Side-chain swaps in a nanobody against a Paracoccus NUDIX protein

The target is a NUDIX domain-containing protein from Paracoccus: MQPSNGECRGRGRQPSQLTSRSSGLTCLRDDYDSIPFPAHWDLPGGGAEPDENPVECALRELHEEFGLRLTTDRLSGRVYPSVTPPGFDSWLFSGRITEAEIAAIRFGDEGQEWQMMPIALFVAHPRAVPHFRSRVAQVLGL

The starting nanobody, numbered sequentially along its chain, is: QVQLQESGGGLVQAGGSLRLSCAASGSNIENYVAGWYRQAPGKQREFVAISLLSYTDYAGSVKGRFTISRDNAKNTVYLQMNSLEPEDTAVYYCNVQNLTVEYWGQGTQVTVSA

Here is the predicted structure of the unmutated complex.
Amino acid sequence: MQPSNGECRGRGRQPSQLTSRSSGLTCLRDDYDSIPFPAHWDLPGGGAEPDENPVECALRELHEEFGLRLTTDRLSGRVYPSVTPPGFDSWLFSGRITEAEIAAIRFGDEGQEWQMMPIALFVAHPRAVPHFRSRVAQVLGL
Amino acid sequence: QVQLQESGGGLVQAGGSLRLSCAASGSNIENYVAGWYRQAPGKQREFVAISLLSYTDYAGSVKGRFTISRDNAKNTVYLQMNSLEPEDTAVYYCNVQNLTVEYWGQGTQVTVSA
């Protein structure tokens, strides 16, 4: 089992931008000095397990951390260079979720808390993971 | 085009309170992300508080002492600063932004004496 810190070790992350109206699902990373971007607002996601493709990873992480049961047809992906760690691909998946799905979220033990954060706030937030701020802005055509 | 004017700064004794105001003109800022930042002499500008609608967040050093708020009828953003410490001495800047544009005020000086 991977350490509980809101991040998979040794591989590029496969984050998900799941939106309802003008807000997106975010989580607050644990506040450990030993991890990148401690106590920053982050997107759901993590690194792939063996033989797992990026969208399978994204769906597994959404289920494990939030109890969400989505299918691949709900997501579209865009590839970026991984930042933590460099040298891998990092897929940003985007999709919409319903109010019923949000109400059914069961937050796991990784991270401090979660919220549906207004997208404009996430992009502007000094304590949001910086490369995800820019990627979310790019997906919105900014 | 939005113009921002800060006011309410000044000299205050440690333990005291001040309320900063940031009056906006040109456009309504109700749906903009509003924030307060500060810069002490010789230091980098640092985050203090941020707000959008009902959402707020604060730098750890000011959490529990400072409160960001808004009065949409006056198109104004506030920073209530309680339990001030000498380390809070800085020029305080108001910022508003959305996904496409960002505006800054000219700043207001806050000086906290021991």
């Amino acid at each position: 089992m991977q350490p509980s810190n809101g991040e998979c070790r040794g591989r590029g992350r496969q984050p998900s931008q799941l939106t309802s109206r003008s807000s997106g699902l975010t989580c607050l990373r644990d506040d450990y000095d030993s991890i990148p971007f401690p106590a920053h607002w982050d997107l759901p996601g993590g690194g792939a397990e063996p033989d797992e493709n990026p969208v399978e990873c994204a769906l597994r992480e959404l289920h494990e951390e939030f109890g969400l049961r989505l299918t691949t047809d709900r997501l579209s992906g865009r590839v970026y260079p991984s930042v933590t760690p460099p040298g891998f691909d990092s897929w940003l998946f985007s999709g919409r979720i319903t109010e019923a799905e949000i109400a059914a979220i069961r937050f796991g033990d990784e991270g401090q808390e979660w919220q549906m954060m207004p997208i404009a706030l996430f992009v502007a937030h000094p304590r949001a993971v910086p490369h995800f701020r820019s990627r979310v802005a790019q997906v919105l055509g900014l | 085009q939005v113009q921002l004017q800060e006011s309410g700064g000044g000299l205050v004794q440690a333990g005291g309170s001040l309320r900063l105001s940031c009056a906006a003109s040109g456009s309504n800022i109700e749906n903009y992300v509003a924030g307060w930042y500060r810069q002490a002499p010789g230091k980098q500008r640092e985050f203090v508080a941020i707000s959008l609608l009902s959402y707020t967040d604060y730098a750890g050093s000011v959490k529990g002492r400072f409160t960001i708020s808004r009065d949409n009828a006056k198109n104004t953003v506030y920073l209530q600063m309680n339990s001030l410490e000498p380390e809070d001495t800085a020029v305080y800047y108001c910022n508003v932004q959305n996904l496409t544009v960002e505006y800054w005020g000219q700043g207001t000086q806050v000086t906290v004496s021991a």

All structures here are predictions, and every binding outcome is computed from their interfaces rather than measured.

Q: What does D57T, in the binder's CDR2, do to the starting design?

A: Computed binding goes down sharply, so the starting design remains the parent, the best design so far and the base for the next swap. Binder D57 lies against target H125 and hydrogen-bonds to it. With threonine, no reliable complex is predicted, perhaps because its uncharged hydroxyl cannot stand in for the carboxylate.

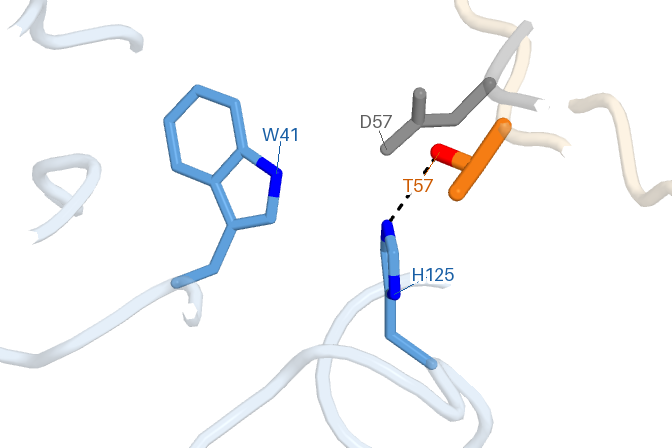
D57T near target W41 and H125, with the old side chain gray, the new one orange and target residues blue. Throughout, dashed lines are the polar contacts of just the one model drawn; the text counts only contacts that most of the models share.

Q: How does V33F, in CDR1, compare with the parent?

A: It ranks far lower and is dropped. The binder's valine sits against A120, L121 and A124 on a target helix. The variant has no dependable placement, which suggests that a phenyl ring is too bulky for this spot.

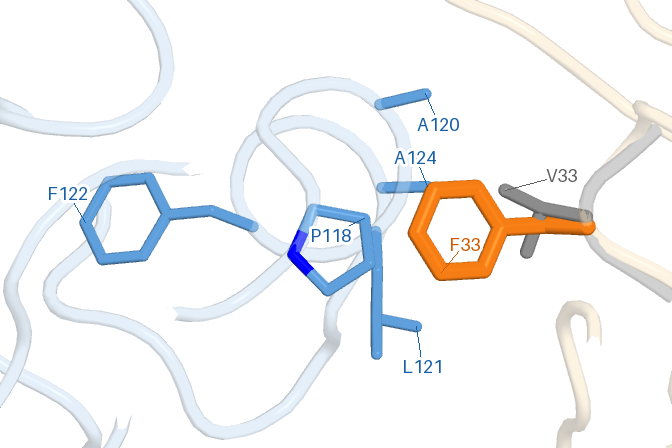
V33F overlaid on the parent's pose, near target A120, L121 and A124.

Q: What follows from A59P, in CDR2?

A: The swap is predicted to strengthen binding and is carried forward. Like alanine, proline only grazes target R127, and the gains appear elsewhere. Binder framework residue F47 adds contacts with target H125 and R127, while binder D57 gains a hydrogen bond to target W41. Proline restricts the backbone and may settle these neighbours against the target.

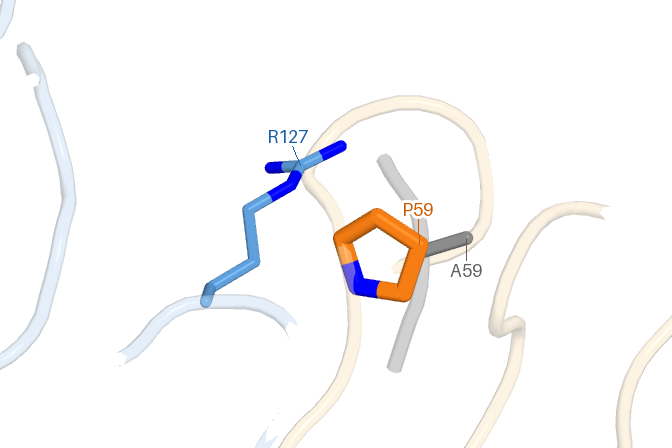
A59P beside target R127.

Q: How does the new parent respond to D57R?

A: The calculation strongly disfavors it, and aspartate stays. Binder D57 now hydrogen-bonds to both W41 and H125 of the target, whereas the arginine variant cannot be placed with confidence. Arginine is long, positive and a hydrogen-bond donor, probably a poor replacement for a short acceptor.

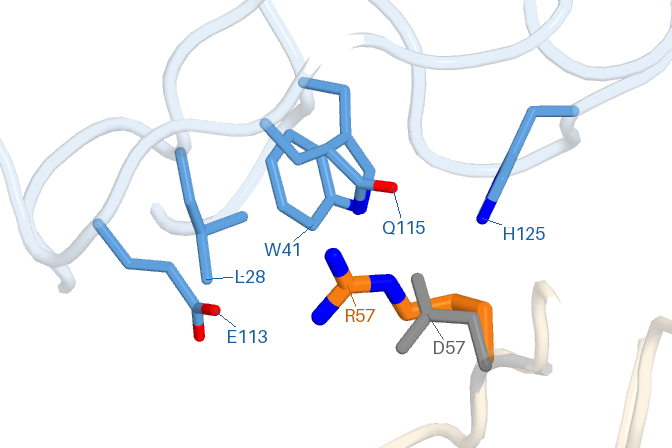
D57R overlaid on the parent's pose, near target W41, Q115 and H125.

Q: What about Y55F/D57Y/L99A, spanning CDR2 and CDR3?

A: This variant is expected to be a much weaker binder and is set aside. In the parent, Y55 hydrogen-bonds to the backbone of target M116, and L99 rests on target A120, V123 and L142. The step removes that tyrosine's hydroxyl, the D57 carboxylate and most of the leucine side chain. No convincing complex emerges, and the blame cannot be assigned to one swap.

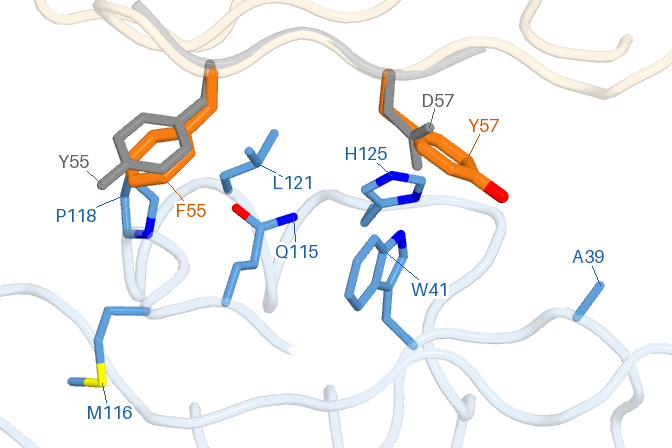
Y55F and D57Y overlaid on the parent's pose, near target W41, M116, P118 and H125.

Q: Leucine is an isomer of isoleucine. What does I50L do in CDR2?

A: Computed binding goes down, so I50 is retained. Leucine keeps the contacts with target L121 and H125 and adds target P126, but binder D57 no longer nestles against H125. The different branching may disturb that neighbour enough to outweigh the added contact.

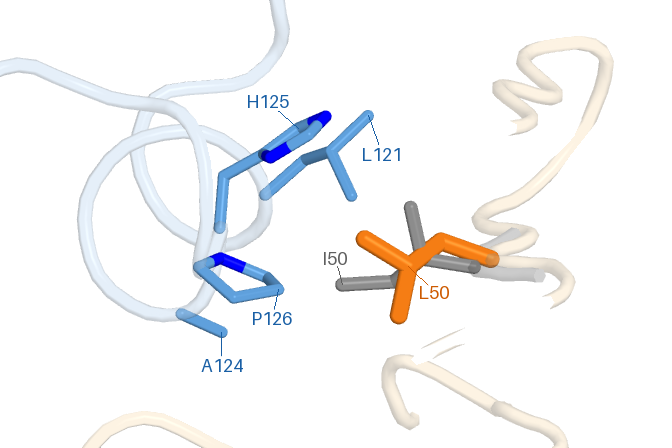
I50L among target L121, A124, H125 and P126.

Q: Where does Y55R/D57L/P59T, all in CDR2, rank?

A: Far lower than the parent, which stands. The binding arrangement becomes uncertain. Plausible costs include a charge where binder Y55 meets nonpolar target P118 and L121, a leucine unable to make the hydrogen bonds of D57, and the loss of the proline. This step does not separate them.

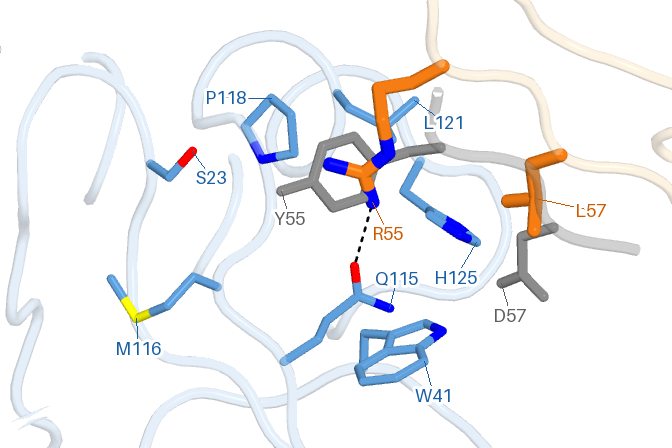
Y55R and D57L near target W41, P118, L121 and H125.

Q: What is the effect of L99W, in CDR3?

A: Computed binding is about the same, and the parent keeps leucine. Tryptophan holds the contacts with target A120, V123 and L142 and extends to I119. Meanwhile, binder V33 loses target A120 and binder L52 loses target P118. The large ring fits this hydrophobic patch, but the gain and losses may cancel.

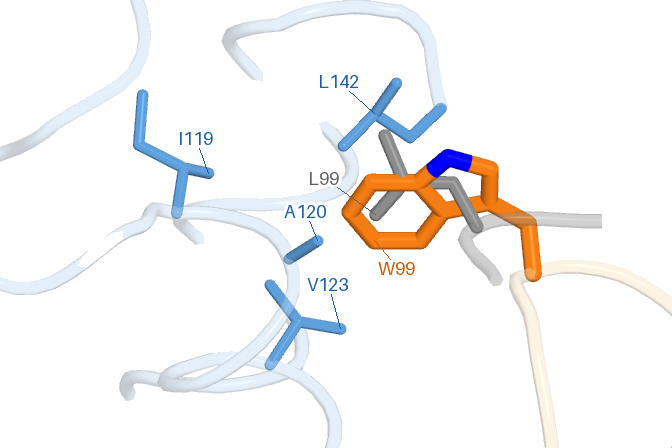
L99W with target I119, A120, V123 and L142.

Q: How does Y55V, in CDR2, fare?

A: It is favored by the calculation and joins A59P in the parent. Valine gives up the hydrogen bond to the backbone of target M116 while still leaning on target P118 and L121. That bond appears dispensable. A compact nonpolar side chain may suit this surface, though the contacts alone do not explain the gain.

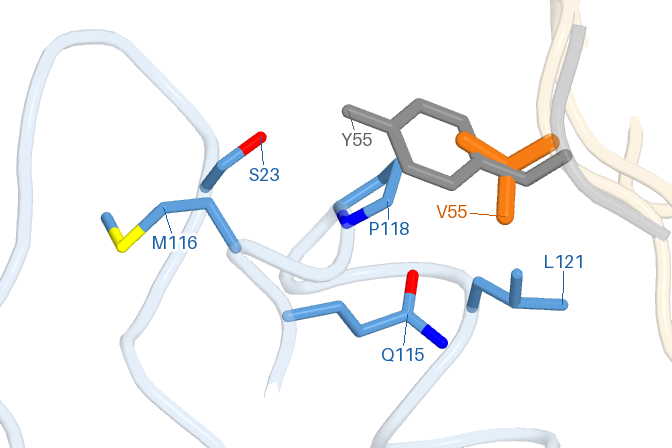
Y55V near target M116, P118 and L121.

Q: What happens with S51F/Q97D/L99F, across CDR2 and CDR3?

A: The combination is predicted to weaken binding greatly and is discarded. In the parent, S51 only brushes target L121, Q97 meets target A124, and L99 covers the nearby hydrophobic patch. The variant yields no trustworthy pose. Bulk at binder position 51 or a charge beside the target's alanine could be responsible, but no swap is isolated.

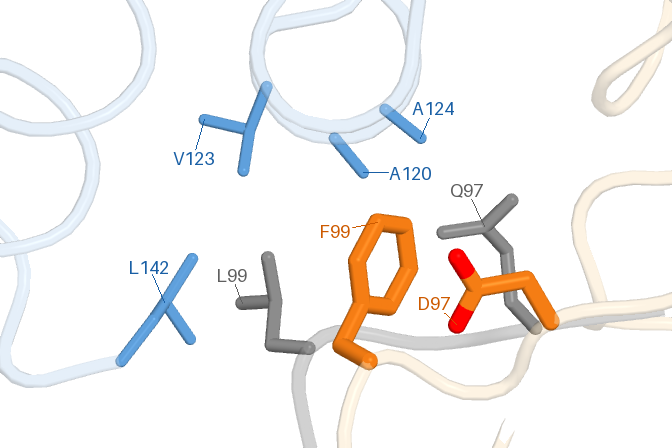
L99F and Q97D near target A120, V123, A124 and L142.

Q: What does Q97V, in CDR3, do by itself?

A: It ranks roughly level with the parent and is not adopted. Valine touches target A124 as glutamine does, so this contact seems not to need an amide. Binder L99 loses its contacts with target A120 and V123, which might offset any benefit of a nonpolar partner for A124.

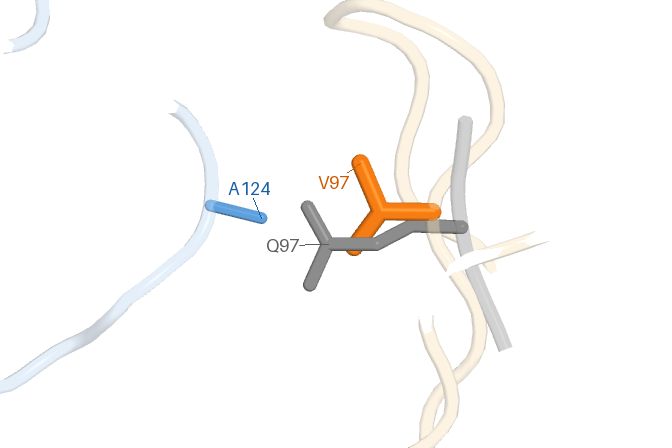
Q97V beside target A124.

Q: How does the calculation treat L52E/D57Y/L99F, in CDR2 and CDR3?

A: It heavily disfavors the set, leaving the parent unchanged. Binder L52 lies on target A120 and L121, where glutamate would bring a charge to a nonpolar surface. D57Y again removes the carboxylate that bonds to target W41 and H125, and L99F adds a ring. With no reliable structure, the share of each swap is unknown.

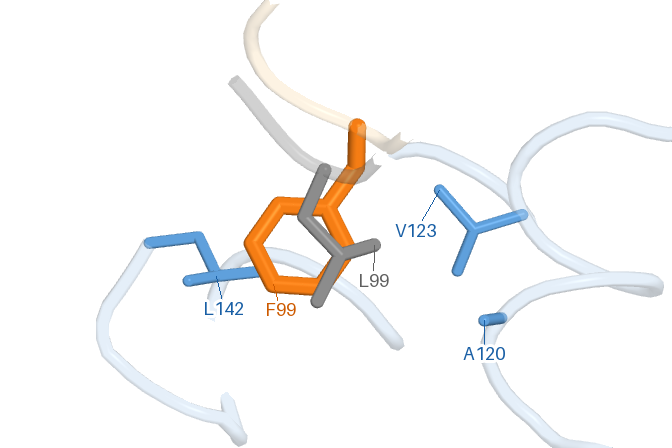
L99F overlaid on the parent's pose, near target A120, V123 and L142.

Q: What comes of N31D/Q97V/L99W, in CDR1 and CDR3?

A: Computed binding goes up, and all three swaps enter the parent. Binder V97 keeps the contact with target A124, while W99 adds target I119 and L140 to the A120, V123 and L142 that leucine covers. Binder residue 31 has no consistent target contact before or after. Q97V and L99W each make little difference alone in earlier steps, so they may cooperate here, but a contribution from N31D cannot be excluded.

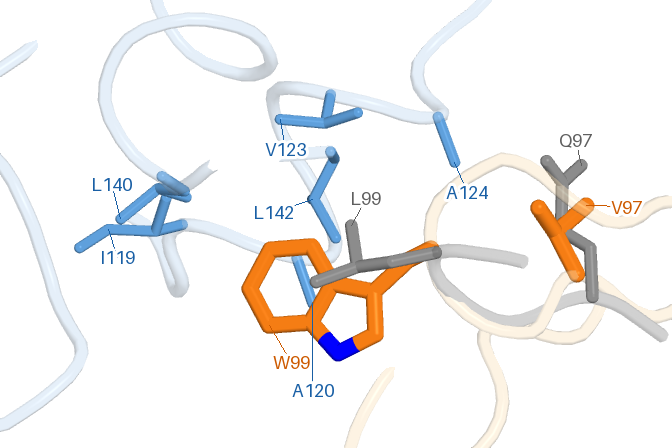
L99W and Q97V with target I119, A120, V123, A124, L140 and L142.

Q: Does S51A/P59E/T100V, in CDR2 and CDR3, shift the prediction?

A: Computed binding holds about steady, and the parent stays. Binder positions 51 and 59 still only skim target L121 and R127, respectively. Binder T100 has no lasting contact, and valine there makes just glancing ones with target V123, A137 and L142. All three lie at the rim of the interface, which may explain the tolerance.

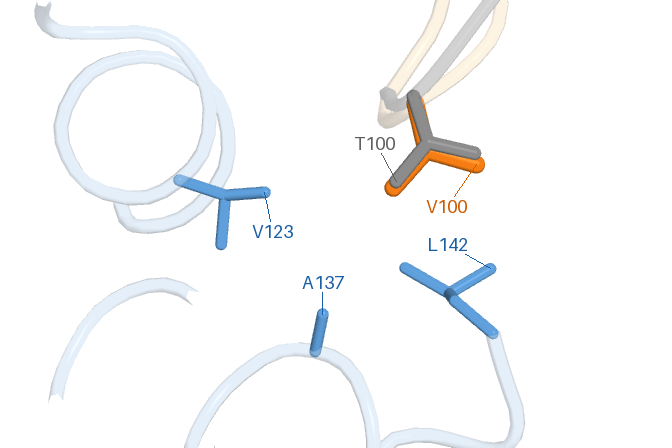
T100V near target V123, A137 and L142.

Q: And S51A on its own?

A: The ranking is essentially unchanged, so serine remains. Either residue makes only faint contact with target L121, suggesting that the serine hydroxyl contributes little to the interface.

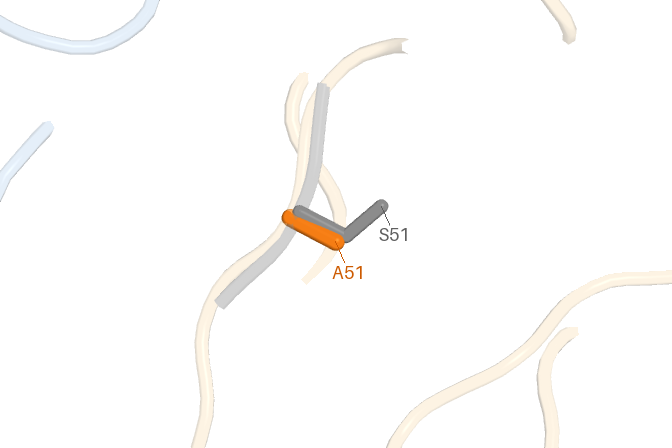
S51A, with no target residue close enough to be drawn.

Q: How does P59A/V97K/W99F, in CDR2 and CDR3, compare?

A: It is expected to be a far weaker binder and is not kept. Phenylalanine retains target A120 and L142 but loses I119, V123 and L140. Lysine still meets target A124, bringing a charge near a nonpolar residue, and alanine loses proline's light touch on target R127. Reduced hydrophobic coverage is a plausible cause, though the step also undoes the earlier favored A59P.

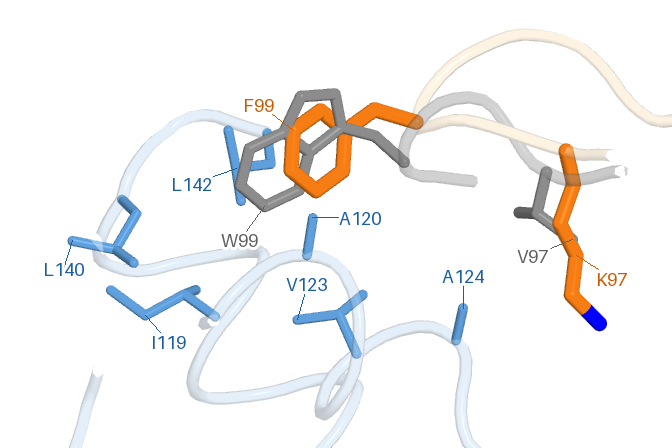
W99F and V97K with target I119, A120, V123, A124, L140 and L142.

Q: What does D57E, exchanging one acid for another in CDR2, do?

A: Computed binding drops steeply, and D57 stays. Aspartate bonds to target W41 and H125, whereas glutamate leaves the complex without a credible pose. Since the charge is the same, the site probably depends on the exact reach of the carboxylate.

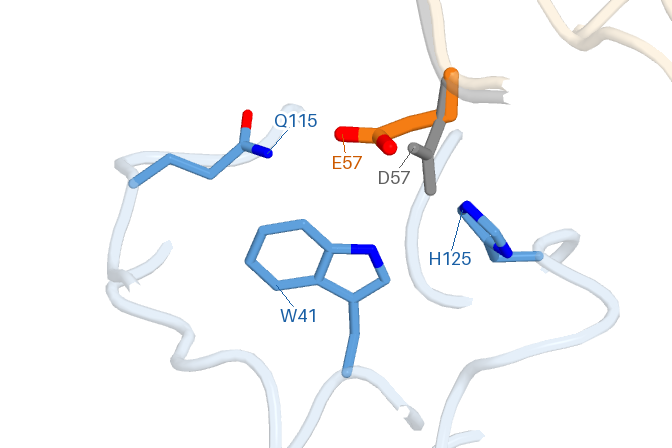
D57E overlaid on the parent's pose, near target W41, Q115 and H125.

Q: What is the result of I50S, in CDR2?

A: The swap is predicted to weaken binding severely, and the parent keeps I50. Isoleucine fits against target L121 and H125, while the serine variant finds no well-defined position on the target. A small polar side chain probably leaves that space unfilled. Together with I50L, this suggests that both bulk and shape matter.

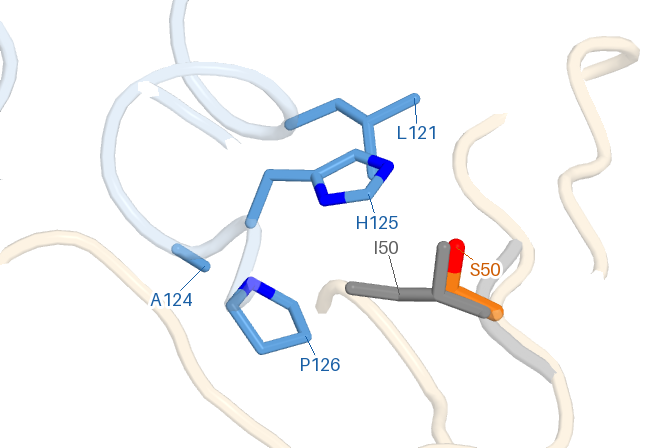
I50S overlaid on the parent's pose, near target L121, A124, H125 and P126.

The best design overall carries N31D/Y55V/A59P/Q97V/L99W. It ranks far higher than the start, and its interface is predicted with confidence.

Its sequence is: QVQLQESGGGLVQAGGSLRLSCAASGSNIEDYVAGWYRQAPGKQREFVAISLLSVTDYPGSVKGRFTISRDNAKNTVYLQMNSLEPEDTAVYYCNVVNWTVEYWGQGTQVTVSA

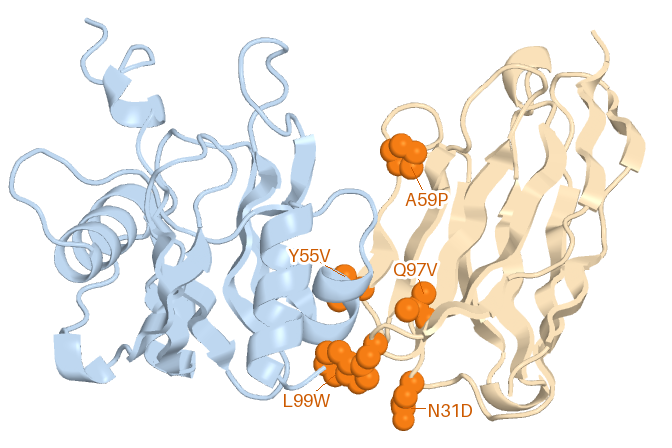
The whole final complex, with the target pale blue, the binder pale orange and side chains that differ from the start as orange spheres.

Against this target, the predictions favor a mostly nonpolar binder surface over the helix around L121, with a precise polar anchor beside it. That anchor is binder D57, hydrogen-bonded to target W41 and H125. Around it, they favor isoleucine at binder position 50 against target L121 and H125, and compact valines at 33, facing target L121 and A124, and at 55, facing target P118 and L121. Binder L52 adds hydrophobic cover, and the framework aromatics Y37 and F47 meet the target loop at P126.

Proline at binder position 59 is favored over alanine, apparently indirectly, although glutamate is tolerated in one combination. In CDR3, V97 on target A124 and W99 across target I119, A120, V123, L140 and L142 are favored as a set with N31D.

The calculations argue against replacing binder D57, even with glutamate, putting a large ring at 33, and shrinking or rebranching I50. Charges at binder positions 52, 55 and 97 also look unfavorable, but that evidence comes only from steps with several swaps.